Fitting a helical minibinder to a DUF4410 domain

The chemical problem at this site was to cover hydrophobic side chains spread over helices and strands while accommodating the polar and charged groups among them. The target was a DUF4410 domain-containing protein from Betaproteobacteria, possibly just one domain of it, and the binder had 67 residues. All structures and outcomes here were model predictions, with no experimental testing.

Target sequence: MFVAAAVFLTGCASVYVDTATKEVADADIKRPAIPLAATLVFDFQTNGAPNARATQLLKDQVTAQVQKTGIFEIAKGEAAGKAALLTITLNNVLITKDAAQQGFVTGLTFGLAGSAVTDGYICTVTYVPANGSSTVVATAKHAIHTTLGNASAPANAVKSASIEEGVRTMMRQIVANALRDLSTNPQLK

Starting binder: QSALEELREMLREFLESFKENPGTPPNFQEVQLEIIILFREGDDDDGEEIRRIAEEFFEEFAELLKQ

Predicted structure:
């Protein structure tokens, strides 16, 4: 199975993960002495509309990433109704000229450029404390570039072995960045 | 079987929509996610057919982009 996935895109399309959004070092995450109990809700959106199948595809990875940070203890069962709410929304945004001009993807043209397509992503993490204190929010951006046919490799991007590897790398990086930023917010309690 | 037919229809609709409005393409990433999902959810027997369908789509889309 893994061999078939690894060969999936070799001739017709190549998928690249943008390098403006970096991996997060574990040391950069600010952990509370006692992990915050929270119910986790993950929602993948396409142009702002929920995409249930994509959510199911990526839910286990997002759950594992949240657990790995040590910031939260994911509440389940009876405890879930009493815990804070951690919402992670990942939105695949429509690529437009305005997105490129706003610096959404550093150094790269959004949308169609010859035989290449750039897809943008915004991850919003929202923590709603159980005690009614103020909501805490952090966001992160990312991009995936796909070249078709003989299009040139984009600058500032790293080639992925497959479509899925690209999506999962983007997800790992964008969620980690949003969670790291959330962890450093002094209002996170 | 019907999942493969749904994929072919989705890809055909993408290509037709692009031909009609080349400056405002349908959501390309949604196509890629569907391919991933069907590849993971399908039986081992479906994997090669999914790959063939996807490769035909990428080749056709690449040709349209050259225009």
């Amino acid at each position: 199975m893994f061999v078939a996935a690894a060969v999936f895109l070799t001739g017709c399309a190549s998928v690249y993960v943008d390098t403006a959004t970096k991996e997060v070092a574990d040391a950069d995450i600010k952990r509370p002495a006692i992990p915050l109990a929270a119910t986790l809700v993950f929602d993948f959106q396409t142009n702002g509309a929920p995409n249930a199948r994509a959510t199911q595809l990526l839910k286990d990875q997002v759950t594992a990433q949240v657990q790995k940070t040590g910031i939260f203890e994911i509440a389940k069962g009876e405890a879930a109704g009493k815990a804070a709410l951690l919402t992670i929304t990942l939105n695949n945004v429509l690529i437009t000229k305005d997105a490129a001009q706003q610096g959404f993807v550093t150094g790269l043209t959004f949308g169609l450029a010859g035989s290449a397509v750039t897809d943008g992503y915004i991850c919003t993490v929202t923590y709603v404390p159980a005690n009614g204190s103020s909501t805490v929010v952090a966001t992160a951006k990312h991009a995936i570039h796909t070249t078709l046919g003989n299009a040139s490799a984009p600058a500032n991007a790293v080639k992925s072995a497959s479509i899925e590897e690209g999506v999962r790398t983007m997800m790992r990086q964008i969620v980690a960045n949003a969670l790291r930023d959330l962890s450093t917010n002094p209002q996170l309690k | 079987q019907s999942a493969l037919e749904e994929l072919r229809e989705m890809l055909r609709e993408f290509l037709e929509s692009f031909k009609e409005n080349p400056g405002t393409p349908p959501n390309f990433q949604e196509v890629q996610l569907e391919i991933i999902i069907l590849f993971r959810e399908g039986d081992d027997d479906d994997g090669e057919e999914i790959r063939r369908i996807a490769e035909e789509f990428f080749e056709e889309f690449a040709e349209l982009l050259k225009q």

In the starting model, the binder's second helix laid Leu33, Ile36 and Ile37 across a surface including target Phe44, Leu57, Ile163 and Val167. Binder Glu34 and Glu41 formed salt bridges with target Arg53, and binder Arg40 with target Glu164. On the third helix, Phe58 and Phe61 met target Leu148. Each candidate carried one or two binder substitutions and was compared with the current lead, initially this design.

The first candidate, E55D/A62G, was probably a stronger binder than the starting design. Binder Glu55 had only grazed target Cys12, whereas the shorter Asp55 rested against Thr10 and Cys12 and hydrogen-bonded to the backbone of Gly11 and Cys12. Binder Gly62 gave up most of alanine's contact with target Leu148, while binder Phe39 and Ile50 gained contact with target Phe8. The new hydrogen bonds offered a plausible explanation, but neither substitution was tried alone. Both were kept in the new lead.

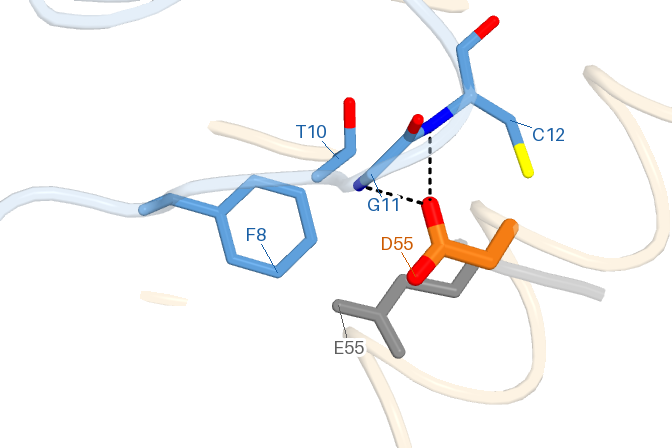
E55D near target Phe8, Thr10, Gly11 and Cys12, with the old side chain gray, the new one orange and target residues blue. The close-ups each come from a single predicted structure, whose polar contacts are dashed; the text goes by what most predictions agree on, which may be fewer bonds.

N27Y/E34D was likely very detrimental to binding relative to the current lead. In the binder's loop, Asn27 had touched target Thr46 and hydrogen-bonded to Asn92. Tyr27 reached further, hydrogen-bonding to target Asn47 and the Leu94 backbone. However, binder Asp34 lost glutamate's salt bridge to target Arg53, perhaps because it was one carbon shorter. The damage could not be assigned to either substitution, and the pair was dropped.

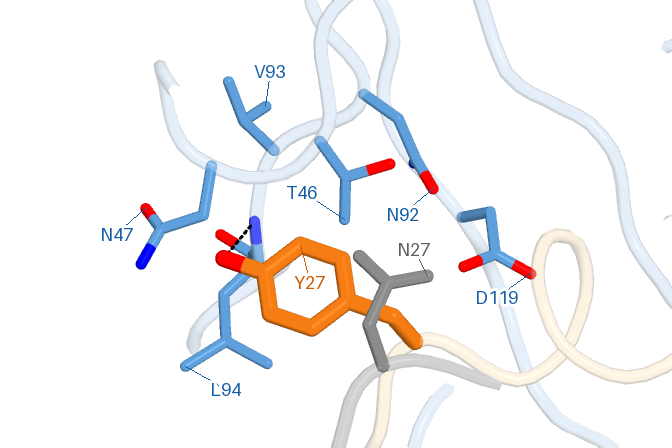
N27Y beside target Thr46, Asn47, Asn92 and Leu94.

For D55P, the prediction was that binding went down. Proline lost the binder aspartate's hydrogen bonds to the backbone of target Gly11 and Cys12 and only brushed Cys12. It had no carboxylate to accept those bonds and may also have strained the third helix, so Asp55 stayed.

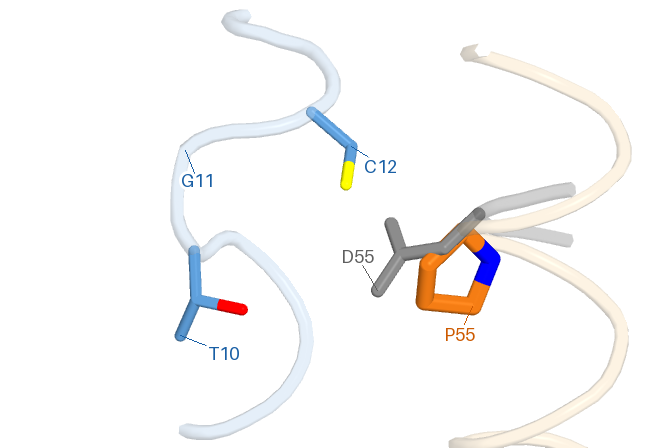
D55P next to target Thr10, Gly11 and Cys12.

Versus the current lead, E59D was probably the weaker binder. Asp59, on the binder's third helix, sat more firmly against target Cys12 than glutamate had, but binder Phe39 lost target Ala6 and Val7, and binder Ile50 lost Phe8. The local contact did not explain the decline, though aspartate's lower helix propensity may have mattered. Glu59 was retained.

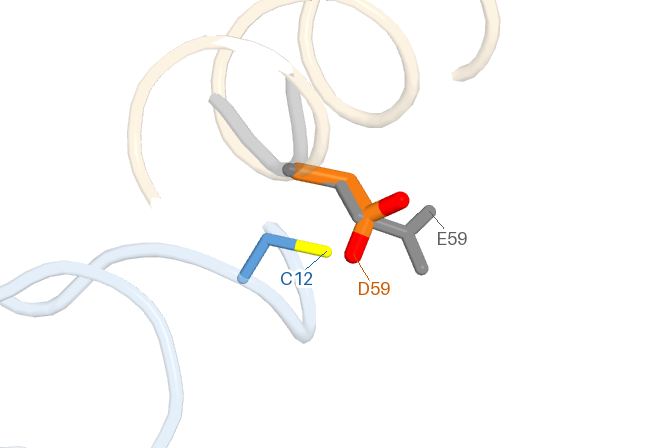
E59D beside target Cys12.

E30Y/E34M was likely detrimental to binding. On the binder's second helix, Tyr30 lay against target Thr46 just as glutamate had. Met34 still touched target Arg53 but, being uncharged, could not keep the salt bridge. Binder Glu6 picked up a bridge to that arginine, while binder Asn27 lost its hydrogen bond to target Asn92. Either substitution could have been responsible, and neither was kept.

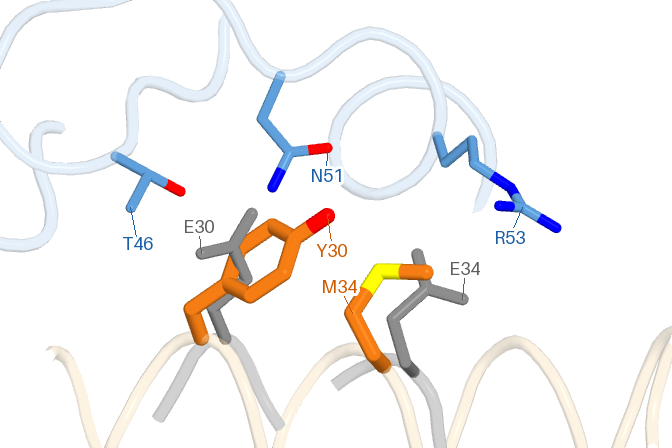
E30Y/E34M near target Thr46, Asn51 and Arg53.

The computed call for I36R/R40K was that binding fell sharply. Binder Ile36 had nestled among target Leu57, Ile163, Glu164 and Val167, with binder Arg40 bridging to Glu164 despite the nearby positive charge of target Arg168. The candidate gave no reliable bound structure, so its contacts could not be read. Forcing a charge into a largely hydrophobic patch seemed the likelier fault, although the lysine's share was unknown. The lead was unchanged.

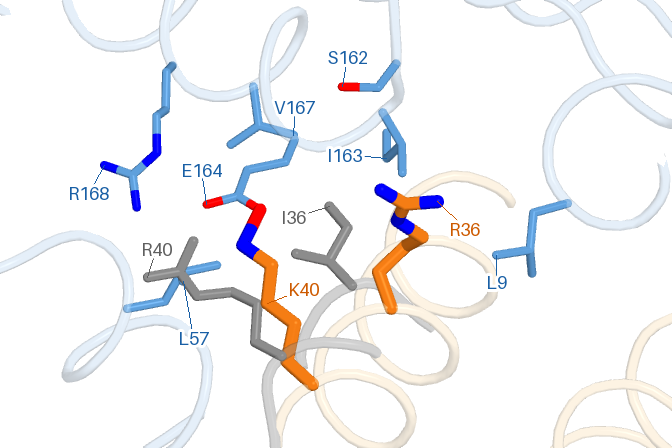
I36R/R40K among target Leu57, Ile163, Glu164, Val167 and Arg168.

Q29M was probably about as good a binder as the current lead. Gln29, early in the binder's second helix, had touched target Asn92, Asp119 and Tyr121 and hydrogen-bonded to Tyr121. Methionine lost that bond and the Asn92 contact, reached target Ile144, and preserved a backbone hydrogen bond to Asp119. The even trade suggested that the side-chain amide was dispensable, but it gave no reason to replace the lead.

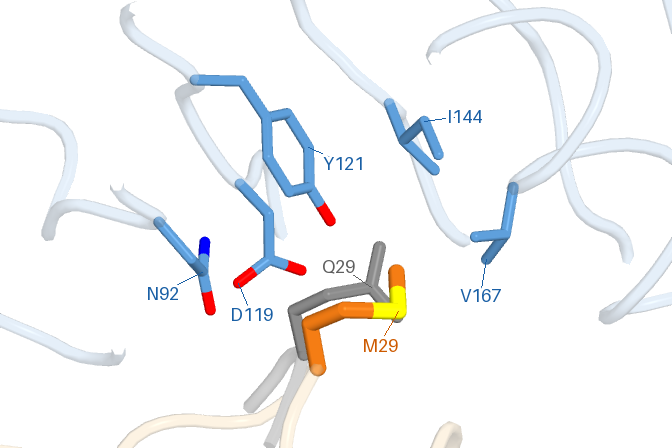
Q29M beside target Asn92, Asp119, Tyr121 and Ile144.

I36R/R51G was likely highly detrimental to binding. It put arginine into the same hydrophobic patch and removed the binder's Arg51 side chain, which had leaned on target Phe8. The complex could not be modelled with confidence, and the pair was discarded. Two severe losses sharing I36R cast suspicion on that substitution, although glycine could also have loosened the third helix.

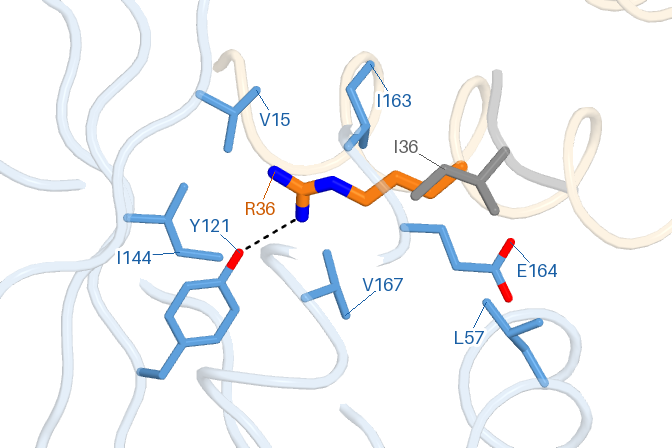
I36R facing target Leu57, Ile163, Glu164 and Val167.

With A54G, predicted binding was down. The methyl group of binder Ala54, on the third helix, had rested on target Phe8, and glycine made no lasting contact. Binder Ile50 lost Phe8 too, and binder Ile37 lost target Leu57. Even this small side chain appeared useful, for packing or for helix stability, and it stayed.

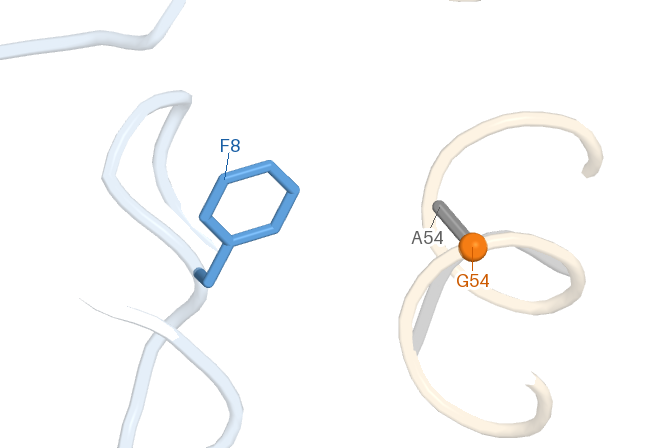
A54G next to target Phe8.

Against the current lead, N27W/I37E was probably a much weaker binder. Tryptophan replaced the small binder asparagine that had hydrogen-bonded to target Asn92, and glutamate replaced an isoleucine lying on target Arg53 and Leu57. No dependable binding geometry emerged. Crowding at the loop or a charge against Leu57 could each have been the cause, and both substitutions were set aside.

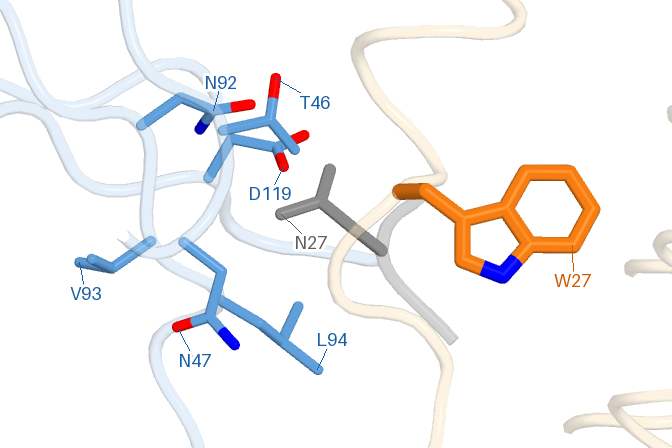
N27W near target Thr46, Asn47, Asn92 and Leu94.

A54L was likely severely detrimental to binding. Where binder Ala54 had fitted against target Phe8, leucine left no trustworthy model of the complex. Together with the glycine result, this suggested a tight space that rewarded a methyl group but could not take a bulky branched chain. Alanine remained.

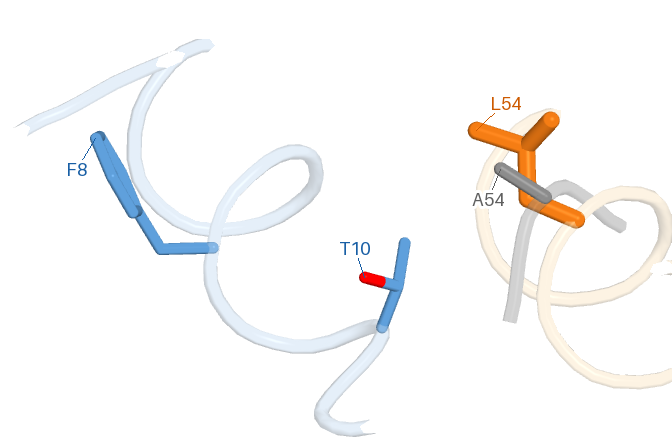
A54L beside target Phe8 and Thr10.

For L65R, the call was that predicted binding went up. Leu65, near the end of the binder's third helix, had packed against target Leu112 and Ser115, while arginine only skimmed Gly114, Ala116, Val117 and Leu148. Further away, binder Pro26 gained target Val117, and binder Asn27 and the Phe28 backbone gained hydrogen bonds to target Asp119. Binder Asn27 lost target Thr46, and Gln29 lost its bond to target Tyr121. With no salt bridge from the arginine, the benefit may have come from this reseating of the binder. L65R joined the lead.

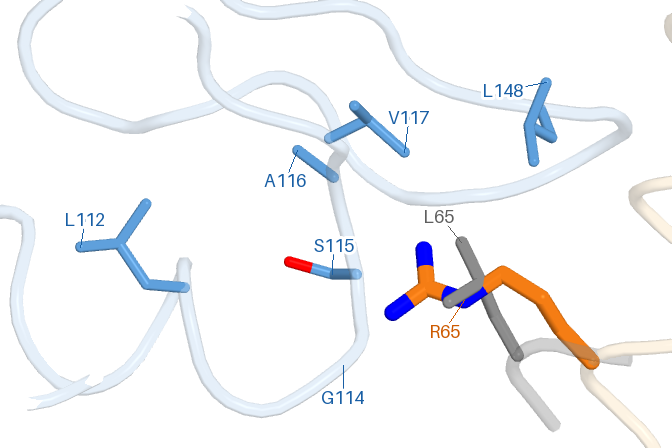
L65R among target Leu112, Gly114, Ser115, Ala116, Val117 and Leu148.

E30Y on its own was probably a far weaker binder than this new lead. Both glutamate and tyrosine touched target Thr46, and the only contact lost was between binder Gln29 and target Phe44. The contacts did not account for so large a drop. Tyrosine had now appeared here in two losing candidates, and Glu30 was kept.

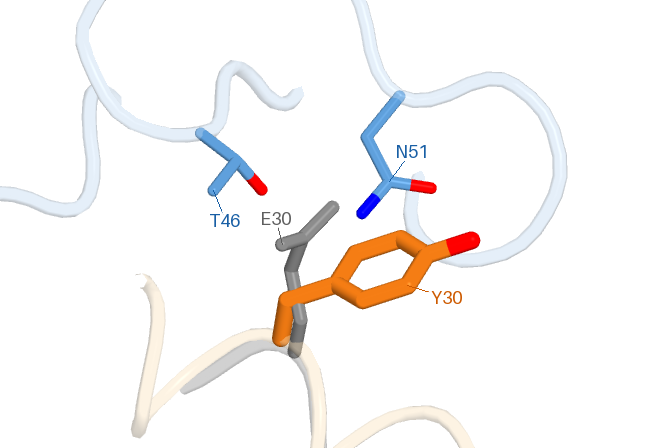
E30Y near target Thr46 and Asn51.

F28L was likely detrimental to binding. At the start of the binder's second helix, Phe28 had covered target Val117, Thr146 and Leu148. Leucine kept the first two and the backbone hydrogen bond to target Asp119, but no longer reached Leu148. Binder Asn27 gained target Leu94 while losing its own bond to Asp119, and binder Gln29 lost target Thr46. Reduced hydrophobic coverage may have been costly in this setting, and the lead stood.

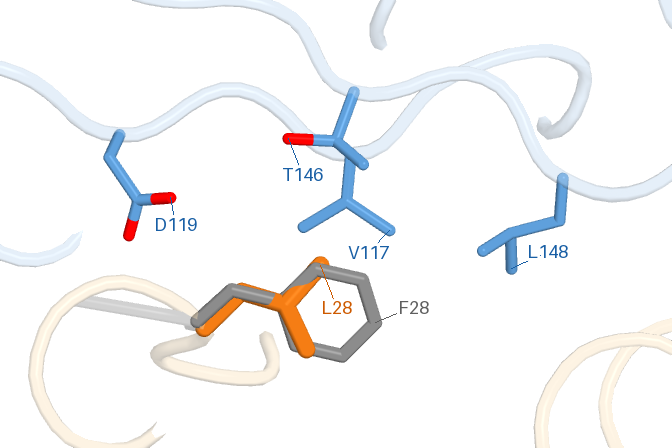
F28L against target Val117, Asp119, Thr146 and Leu148.

The prediction for F28L/Q29G was that binding rose. Binder Leu28 made the same contacts as in the preceding candidate. Gly29 shed glutamine's contacts with target Phe44, Thr46, Asn92 and Tyr121, making just a backbone hydrogen bond to Asp119. Binder Asn27 exchanged its Asp119 bond for bonds to target Asn47 and the Asn92 backbone, and returned to Thr46, while binder Pro26 lost target Val117. Since F28L alone had lost ground, Q29G made the difference, at least alongside leucine. Removing a dispensable side chain may have let the neighboring loop settle better. Both substitutions were carried forward.

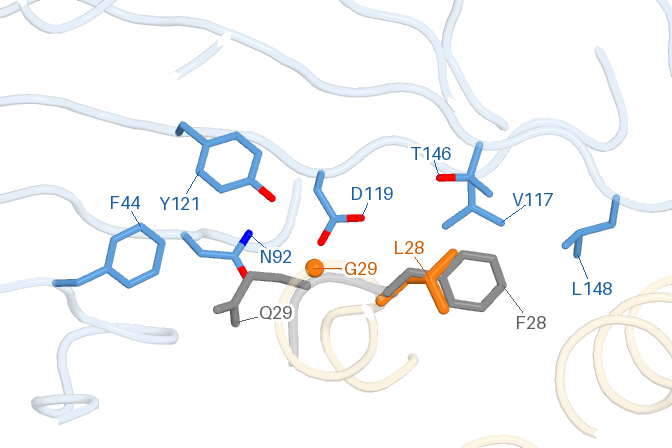
F28L/Q29G near target Phe44, Asn92, Val117, Asp119, Tyr121 and Thr146.

That candidate, carrying F28L/Q29G/E55D/A62G/L65R, was the best overall. It had a confidently modelled interface and was predicted to bind far better than the starting design.

Final binder: QSALEELREMLREFLESFKENPGTPPNLGEVQLEIIILFREGDDDDGEEIRRIADEFFEEFGELRKQ

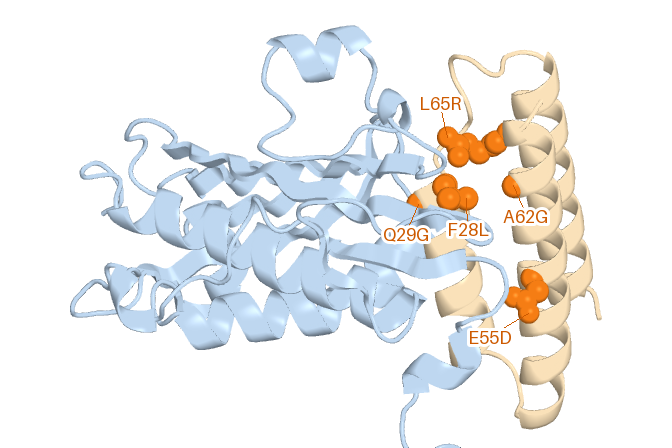
The final complex, with the target pale blue, the binder pale orange and side chains that differ from the start as orange spheres.

The predictions favored a hydrophobic center, with binder Leu33, Ile36 and Ile37 over target Phe44, Leu57, Ile163 and Val167, and binder Phe58 and Phe61 on target Leu148. Around it, the best model kept acids at binder positions 34 and 41 for target Arg53, and Arg40 for target Glu164. Several of these residues were never varied, so their roles rested on contacts alone. Elsewhere on the binder, the predictions favored alanine at 54 for target Phe8, aspartate at 55 (introduced with Gly62) and arginine at 65. They also favored a small hydrogen-bonding Asn27, followed by Leu28 and Gly29 as a pair, with their backbone bonded to target Asp119. They argued against glycine or leucine at 54, proline at 55, aspartate at 59 and tyrosine at 30. On the less certain evidence of double substitutions, they also discouraged charges at 36 or 37, large aromatics at 27 and breaking the Glu34 salt bridge.